Target, a CRISPR-associated Csd1 family protein from Bifidobacterium: MYLEPNRDDRDYLYGRLLALADNFEESVLRKQGVKDRPTNAIKLMSNFTAKPYTTWGTLWKQLTPYLKSANGGSWFCNEVDDVMALFKEGDFEDNKALSPMFLLGYSCQRRAS

Starting antibody Fv: VH: QVQLQESGPGLVKPSETLSLTCTVSGFSISSRGWHWVRQAPGKGLEWLGVIYQSRTTFYNTPFTSRLTISVDTSKNQFSLKLSSVTAADTAVYYCARGDSRAFAHWGQGTLVTVSS VL: EIVLTQSPDFQSVTPKEKVTITCRASQSVESSLHWYQQKPDQSPKLLIKHASTLQSGIPSRFSGSGSGTDFTLTINSLEAEDAATYYCQQGLDVLRTFGQGTKLEIK

Predicted starting complex, target first:
Amino acid sequence: MYLEPNRDDRDYLYGRLLALADNFEESVLRKQGVKDRPTNAIKLMSNFTAKPYTTWGTLWKQLTPYLKSANGGSWFCNEVDDVMALFKEGDFEDNKALSPMFLLGYSCQRRAS
Amino acid sequence: QVQLQESGPGLVKPSETLSLTCTVSGFSISSRGWHWVRQAPGKGLEWLGVIYQSRTTFYNTPFTSRLTISVDTSKNQFSLKLSSVTAADTAVYYCARGDSRAFAHWGQGTLVTVSS
Amino acid sequence: EIVLTQSPDFQSVTPKEKVTITCRASQSVESSLHWYQQKPDQSPKLLIKHASTLQSGIPSRFSGSGSGTDFTLTINSLEAEDAATYYCQQGLDVLRTFGQGTKLEIK
Repeated sequence: MYLEPNRDDRDYLYGRLLALADNFEESVLRKQGVKDRPTNAIKLMSNFTAKPYTTWGTLWKQLTPYLKSANGGSWFCNEVDDVMALFKEGDFEDNKALSPMFLLGYSCQRRAS
Repeated sequence: QVQLQESGPGLVKPSETLSLTCTVSGFSISSRGWHWVRQAPGKGLEWLGVIYQSRTTFYNTPFTSRLTISVDTSKNQFSLKLSSVTAADTAVYYCARGDSRAFAHWGQGTLVTVSS
Repeated sequence: EIVLTQSPDFQSVTPKEKVTITCRASQSVESSLHWYQQKPDQSPKLLIKHASTLQSGIPSRFSGSGSGTDFTLTINSLEAEDAATYYCQQGLDVLRTFGQGTKLEIK
């Protein structure tokens, strides 16, 4: 199961965004010695699939402290830039529930990172 | 369709703060990195910094003590403040949208002259 | 800081000739190297993204190649309108940097 880096399906791309956020926070928690706490991406996954645009805004805000203080914040922002550039006009702002395609994007991005 | 436009004073006195605003139309500023780049007369392009949705900023190393980039999402604007300016800060200032680590959309640029 | 060094700084060129501009990075930037054209009193214009991807609306006489540290912009039959200054830019580091520029003039 390989990441399709140029795929522009809205739900696939949102899956990639969730995985990037999950991977980033997981790396921060690991370095802090935290083993048993789910990431905010995992906690918010249900809300994310129901209202992806709104929930991404919430997730981004929750990650802000890590972005300012943790190594890898600049790498995460670059990876997000790559995904954001693939959204078709209006697709990022579309807050309709995600199809199962989001899980493919999520799983592929998790493995690639 | 995306348009960026710089605005602000074209003349700033030495030691004061240079302040510019970029107004974005046709695109929400909530989803990309938003950058400032400058170009001194007759010189090359110099990247200054970026702001992301979370108000996370990254500044070019020489500017870390003098540069502040901020965002006003209600006005769909982001801004530049550069403190303690000298003649060396005279330049055309561009705002630009990040497009997968490159810049496909730029403002027209605004000349700021630092002079007594 | 990733430093980009362009060569040459300046070149005077005859129309219809092939032009090659190089950009050398102080460390690998992988394929995250982008090329811009800037004409006097204008904003920079993105020509090539990710080393070799030609942007929409850019004439096919422009091409880019390279990876890692050594990159080339080629104009394959120069037109008079191509007189401009050309910049490379790396995007591997979130702290973006530009090359110093290459000015092309028409003989």

The site was mostly helical, with an aromatic and nonpolar area (Y53, W56, W60, M84, F92) beside a polar, acidic stretch (N78, E79, D81, D82). Target residues are written without a prefix, whereas H: and L: mark the binder's heavy and light chains, each numbered sequentially. All structures and outcomes reflected a computed view of the interface, and none came from the laboratory. Each variant was built on the baseline, the best design up to that point, and compared with it.

When it came to G to S at position H:33, D to S at L:93 and R to E at L:96, predicted binding got much worse. L:R96 had hydrogen-bonded to N78 and formed a salt bridge with D81. Glutamate did neither, and charge repulsion plausibly contributed to the altered pose, in which L:S93 bonded to the K68 backbone and H:S33 grazed N78.

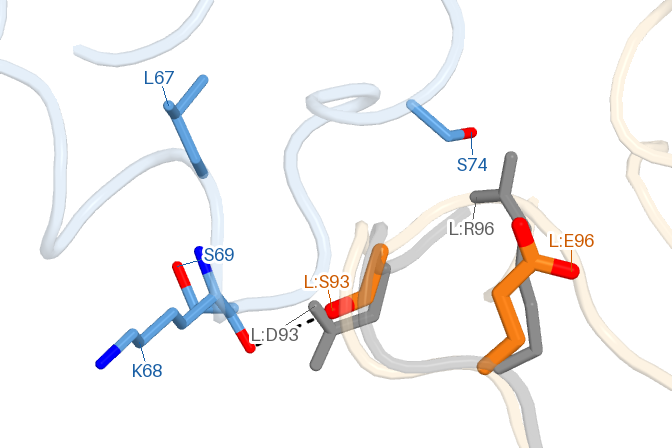
D to S at L:93 and R to E at L:96 near K68 and S74, with the old binder laid onto the new pose (old side chains gray, new orange, target blue). Each close-up shows one of several predicted models, with close polar atoms joined by dashes; only those that persist from model to model count as bonds in the text.

The predicted effect of Q to M at position H:53, T to H at H:56 and S to I at H:100 was weaker binding. H:M53 reached beyond W60 to V80 and M84, H:H56 lay against L67 and K68, and H:I100 met A85. This added packing apparently did not repay the hydrogen bonds lost from H:S100 to D82, H:Y52 to D81 and H:S54 to W60.

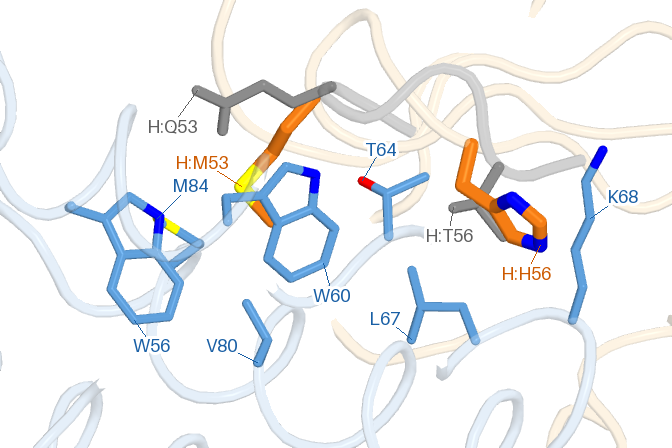
Q to M at H:53 and T to H at H:56, with W60, L67, K68, V80 and M84.

Had T to H at position H:56 and R to L at L:96 been adopted, the target would have been held far more weakly, according to the prediction. The variant could not be placed reliably, so its contacts were unknown. Leucine, however, could not have reproduced the arginine's bonds to N78 and D81.

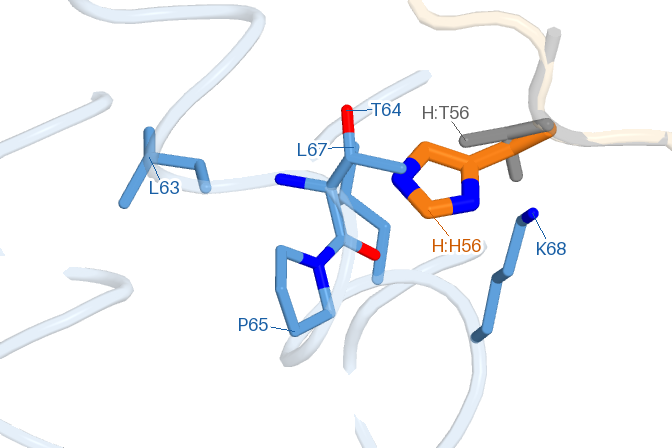
T to H at H:56 near T64, L67 and K68, with the variant laid onto the earlier pose.

Engineered into the baseline, Y to K at position H:52, R to D at H:55 and G to E at L:91 loosened modelled binding. H:K52 formed a salt bridge with D81 but gave up the tyrosine's packing against W60 and C77, while H:R32 lost M84. These losses may have outweighed the new polar contacts, including a backbone bond from L:E91 to N78. H:D55 made no lasting contact.

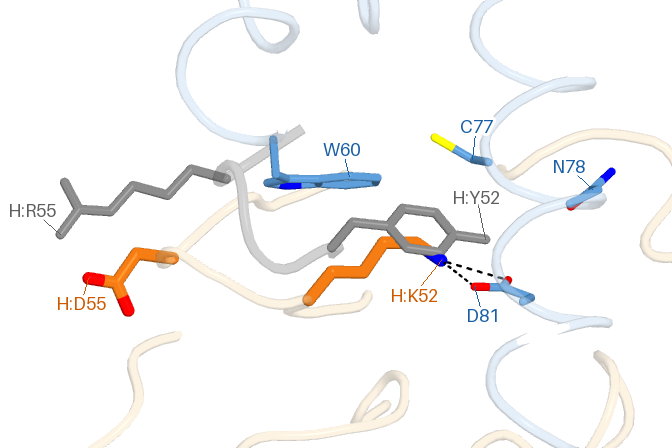
Y to K at H:52 and R to D at H:55, with W60, C77, N78 and D81.

The next variant carried Q to V at position H:53, F to Y at H:58 and G to Q at L:91; predicted affinity decreased sharply relative to the baseline. H:F58 had rested on S74 and C77, and H:Q53 on W60. No dependable pose emerged, leaving the cause unresolved.

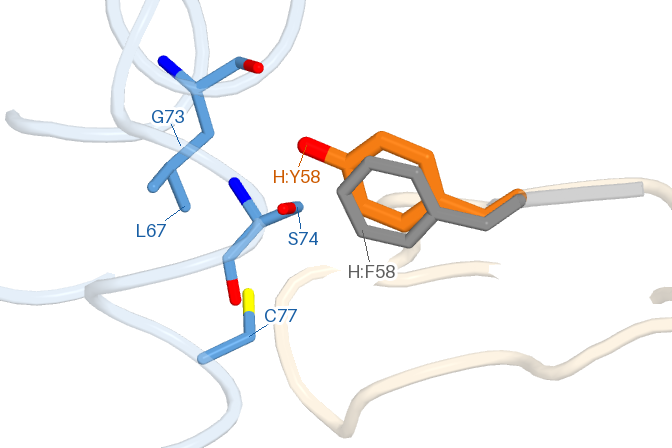
F to Y at H:58 near S74 and C77, with the variant laid onto the earlier pose.

On the matter of F to I at position H:103 and S to Y at L:32, computed binding improved greatly, and both edits entered the baseline. L:Y32 brushed D82, where serine had made no stable contact, and neither residue at H:103 engaged the target. In CDR-H2, H:R55 settled against W60 and K61, and H:T56 took over the hydrogen bond to W60 from H:S54. The edited residues' contacts did not explain so large a gain, which suggested an indirect effect on how the loops sat.

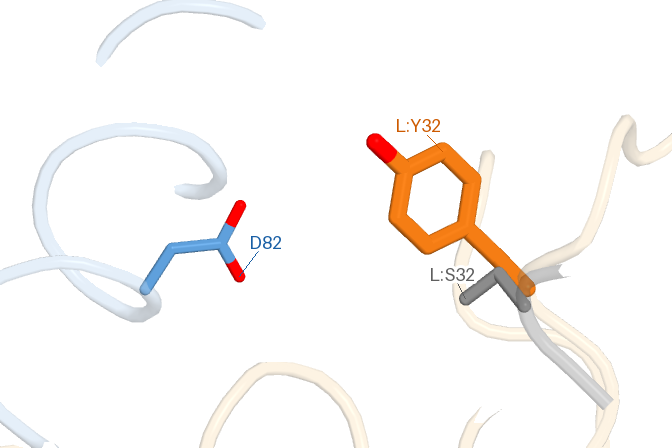
S to Y at L:32, with D82.

When it came to G to N at position H:33 and S to F at H:54, predicted binding stayed about where it was, and neither edit was kept. H:N33 hydrogen-bonded to D81, and the previously idle position H:54 now packed against Y53, W56, G57 and W60. These gains were perhaps offset as H:R55 left W60 and K61 and H:S30 lost its bond to Y53.

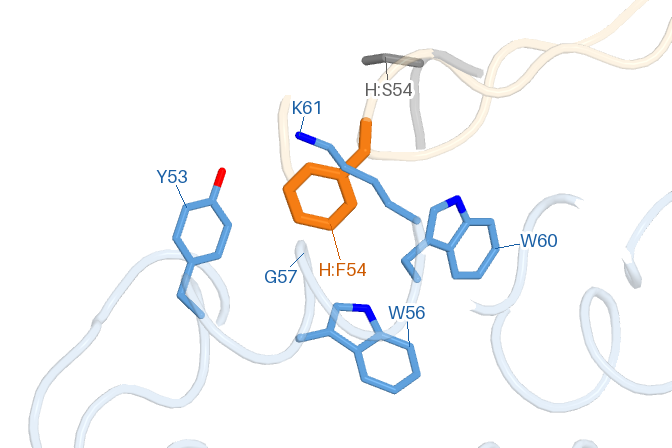
S to F at H:54, with Y53, W56, G57 and W60.

The expected effect of G to N at position H:33 and L to Y at L:92 was much weaker binding. H:N33 again bonded to D81, and L:Y92 merely retained the leucine's backbone bond to N78. Loss of the H:R55 packing and of the bond from H:T56 to W60 may have mattered more here, with no ring at H:54 to compensate.

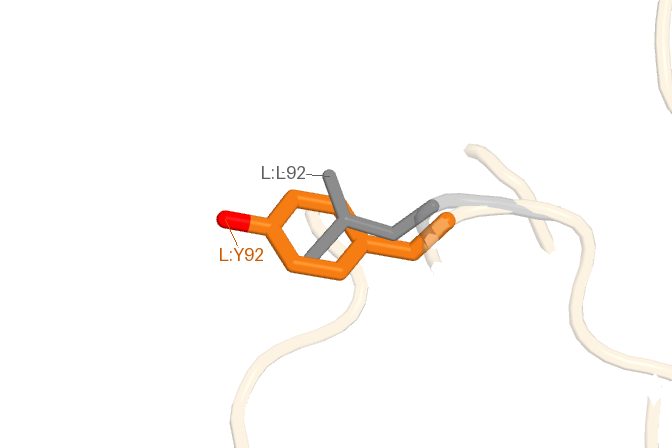
L to Y at L:92, with no target residue near enough to draw.

Had S to R at position H:31, L to I at L:92 and V to A at L:94 been adopted, the modelled hold on the target would have been far weaker. H:R31 exchanged packing against F92 for a bond to the F87 backbone, and L:I92 lost the backbone bond to N78, although L:A94 stayed on S74. H:S30 and H:R32 also lost their bonds to Y53 and M84, so disturbance of CDR-H1 was a possible cause.

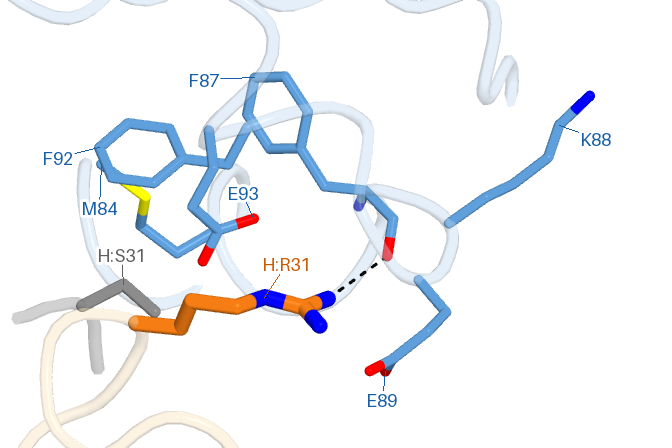
S to R at H:31, with M84, F87, F92 and E93.

Engineered into the baseline, S to G at position H:54, R to G at H:55 and Y to S at L:32 loosened predicted binding. The packing of H:R55 against W60 and K61 disappeared, H:T56 released W60, and L:32 no longer reached D82. Adjacent glycines may have made CDR-H2 too flexible, but their effect could not be separated from the reversion at L:32.

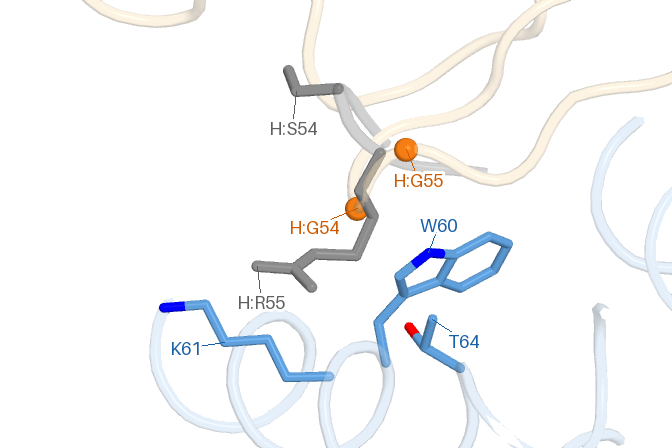
S to G at H:54 and R to G at H:55, with W60, K61 and T64.

Another variant carried S to M at position H:31, R to I at H:32 and Q to F at H:53; computed affinity fell far below the baseline. H:M31 covered F92 and E93, and H:F53 extended from W60 to W56, V80 and M84. H:I32 still packed against M84 but could not bond to its backbone, and the bonds from H:S30 to Y53 and H:R101 to D81 were lost. Nonpolar bulk again seemed a poor substitute for hydrogen bonds.

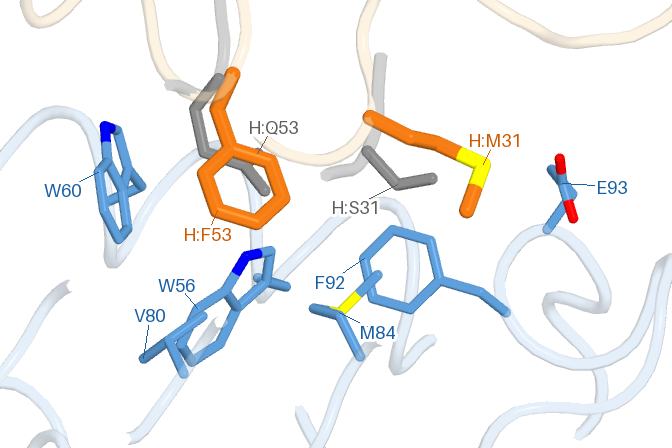
S to M at H:31 and Q to F at H:53, with W56, W60, M84 and F92.

On the matter of Y to V at position H:52, T to M at H:56 and D to Q at L:93, predicted binding suffered badly. H:V52 kept contact with W60 and C77, and L:Q93 remained marginal near N78. H:M56 lay against L67 and K68, lacking the hydroxyl through which threonine could bond to W60. That loss, together with a shifted pose, may have accounted for the decline.

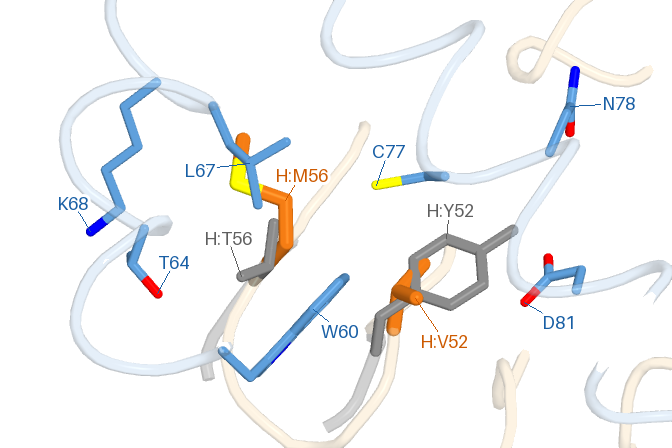
Y to V at H:52 and T to M at H:56, with W60, L67, K68 and C77.

When it came to Y to L at position H:52, Q to P at H:53 and S to F at H:54, modelled binding got better, and this variant became the baseline. H:L52 kept W60 but not C77, while H:P53 only skimmed W60 and M84. H:F54 lay against Y53, W56, G57 and F92, and H:S28 and H:S30 bonded to E93. A ring suited this aromatic patch, but it had brought no net predicted gain earlier, so the neighbouring leucine and proline may have helped to seat it.

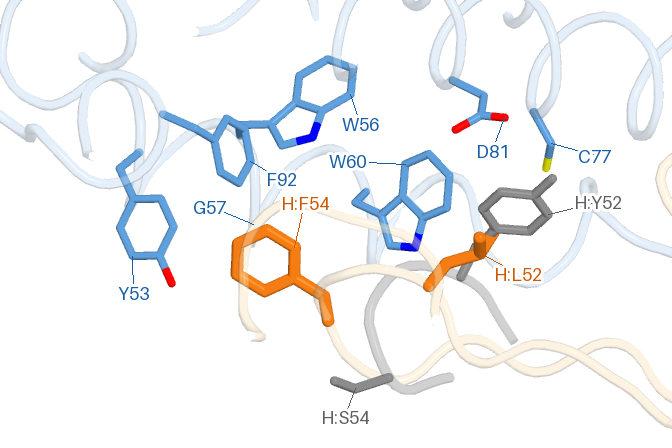
Y to L at H:52 and S to F at H:54, with Y53, W56, G57, W60 and F92.

The expected effect of S to Y at position H:100 and R to Y at L:96 was far weaker binding. No trustworthy pose was obtained. The replaced side chains had bonded to N78, D81 and D82, and bulky neutral rings presumably matched that acidic stretch poorly.

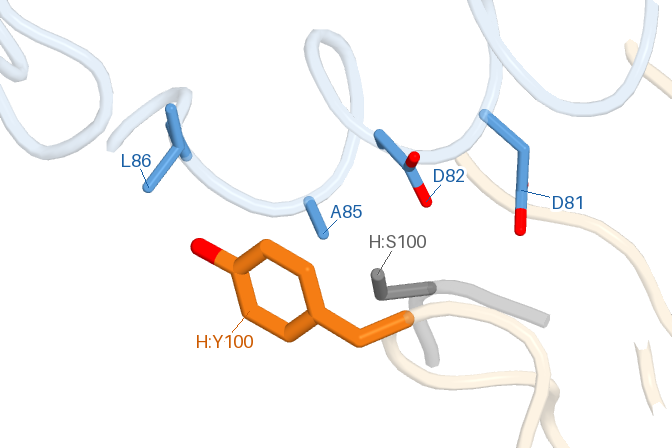
S to Y at H:100, with D81, D82, A85 and L86.

Had S to G at position H:30, V to I at L:94 and R to Y at L:96 been adopted, the target would have been held more weakly in the prediction. L:I94 preserved the contacts with S74, but H:G30 lost the bond to E93. L:Y96 only grazed N78 and D81, and the missing hydrogen bond and salt bridge probably contributed.

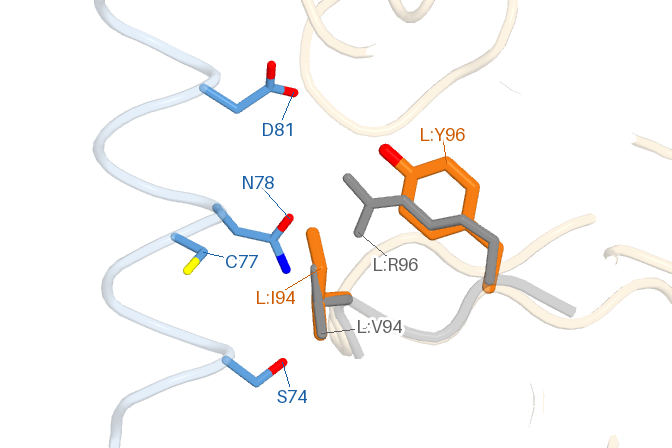
V to I at L:94 and R to Y at L:96, with S74, N78 and D81.

The best design overall carried H:L52, H:P53, H:F54, H:I103 and L:Y32. Its interface was modelled with confidence, and it was predicted to bind far better than the starting Fv.

Final sequence: VH: QVQLQESGPGLVKPSETLSLTCTVSGFSISSRGWHWVRQAPGKGLEWLGVILPFRTTFYNTPFTSRLTISVDTSKNQFSLKLSSVTAADTAVYYCARGDSRAIAHWGQGTLVTVSS VL: EIVLTQSPDFQSVTPKEKVTITCRASQSVESYLHWYQQKPDQSPKLLIKHASTLQSGIPSRFSGSGSGTDFTLTINSLEAEDAATYYCQQGLDVLRTFGQGTKLEIK

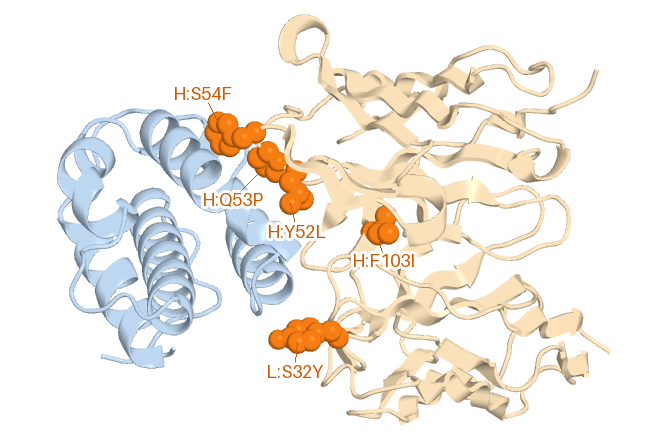
The whole final complex, with the target pale blue, the binder pale orange and side chains that differ from the start as orange spheres.

Taken together, the predictions favored positive charge and hydrogen-bond donors opposite the acidic stretch: arginine at L:96 for N78 and D81, arginine at H:101 for E79 and D82, and a small polar serine at H:100 for D82. Opposite the aromatic area, they favored phenylalanine at H:54 in combination with H:L52 and H:P53, and threonine at H:56 bonding to W60. At the edges, CDR-H1 serines bonded to E93, H:R32 to the M84 and F87 backbone, and the CDR-L3 backbone to S74 and N78, while H:F58 covered L67, K68 and C77. H:I103 and L:Y32 were favored as a pair despite little direct contact.

The predictions disfavored every variant that replaced L:R96, H:S100 or H:T56, as well as those that put methionine, valine or phenylalanine at H:53 or adjacent glycines at H:54 and H:55. Because no edit was tested alone, each of these position-specific preferences remained an inference.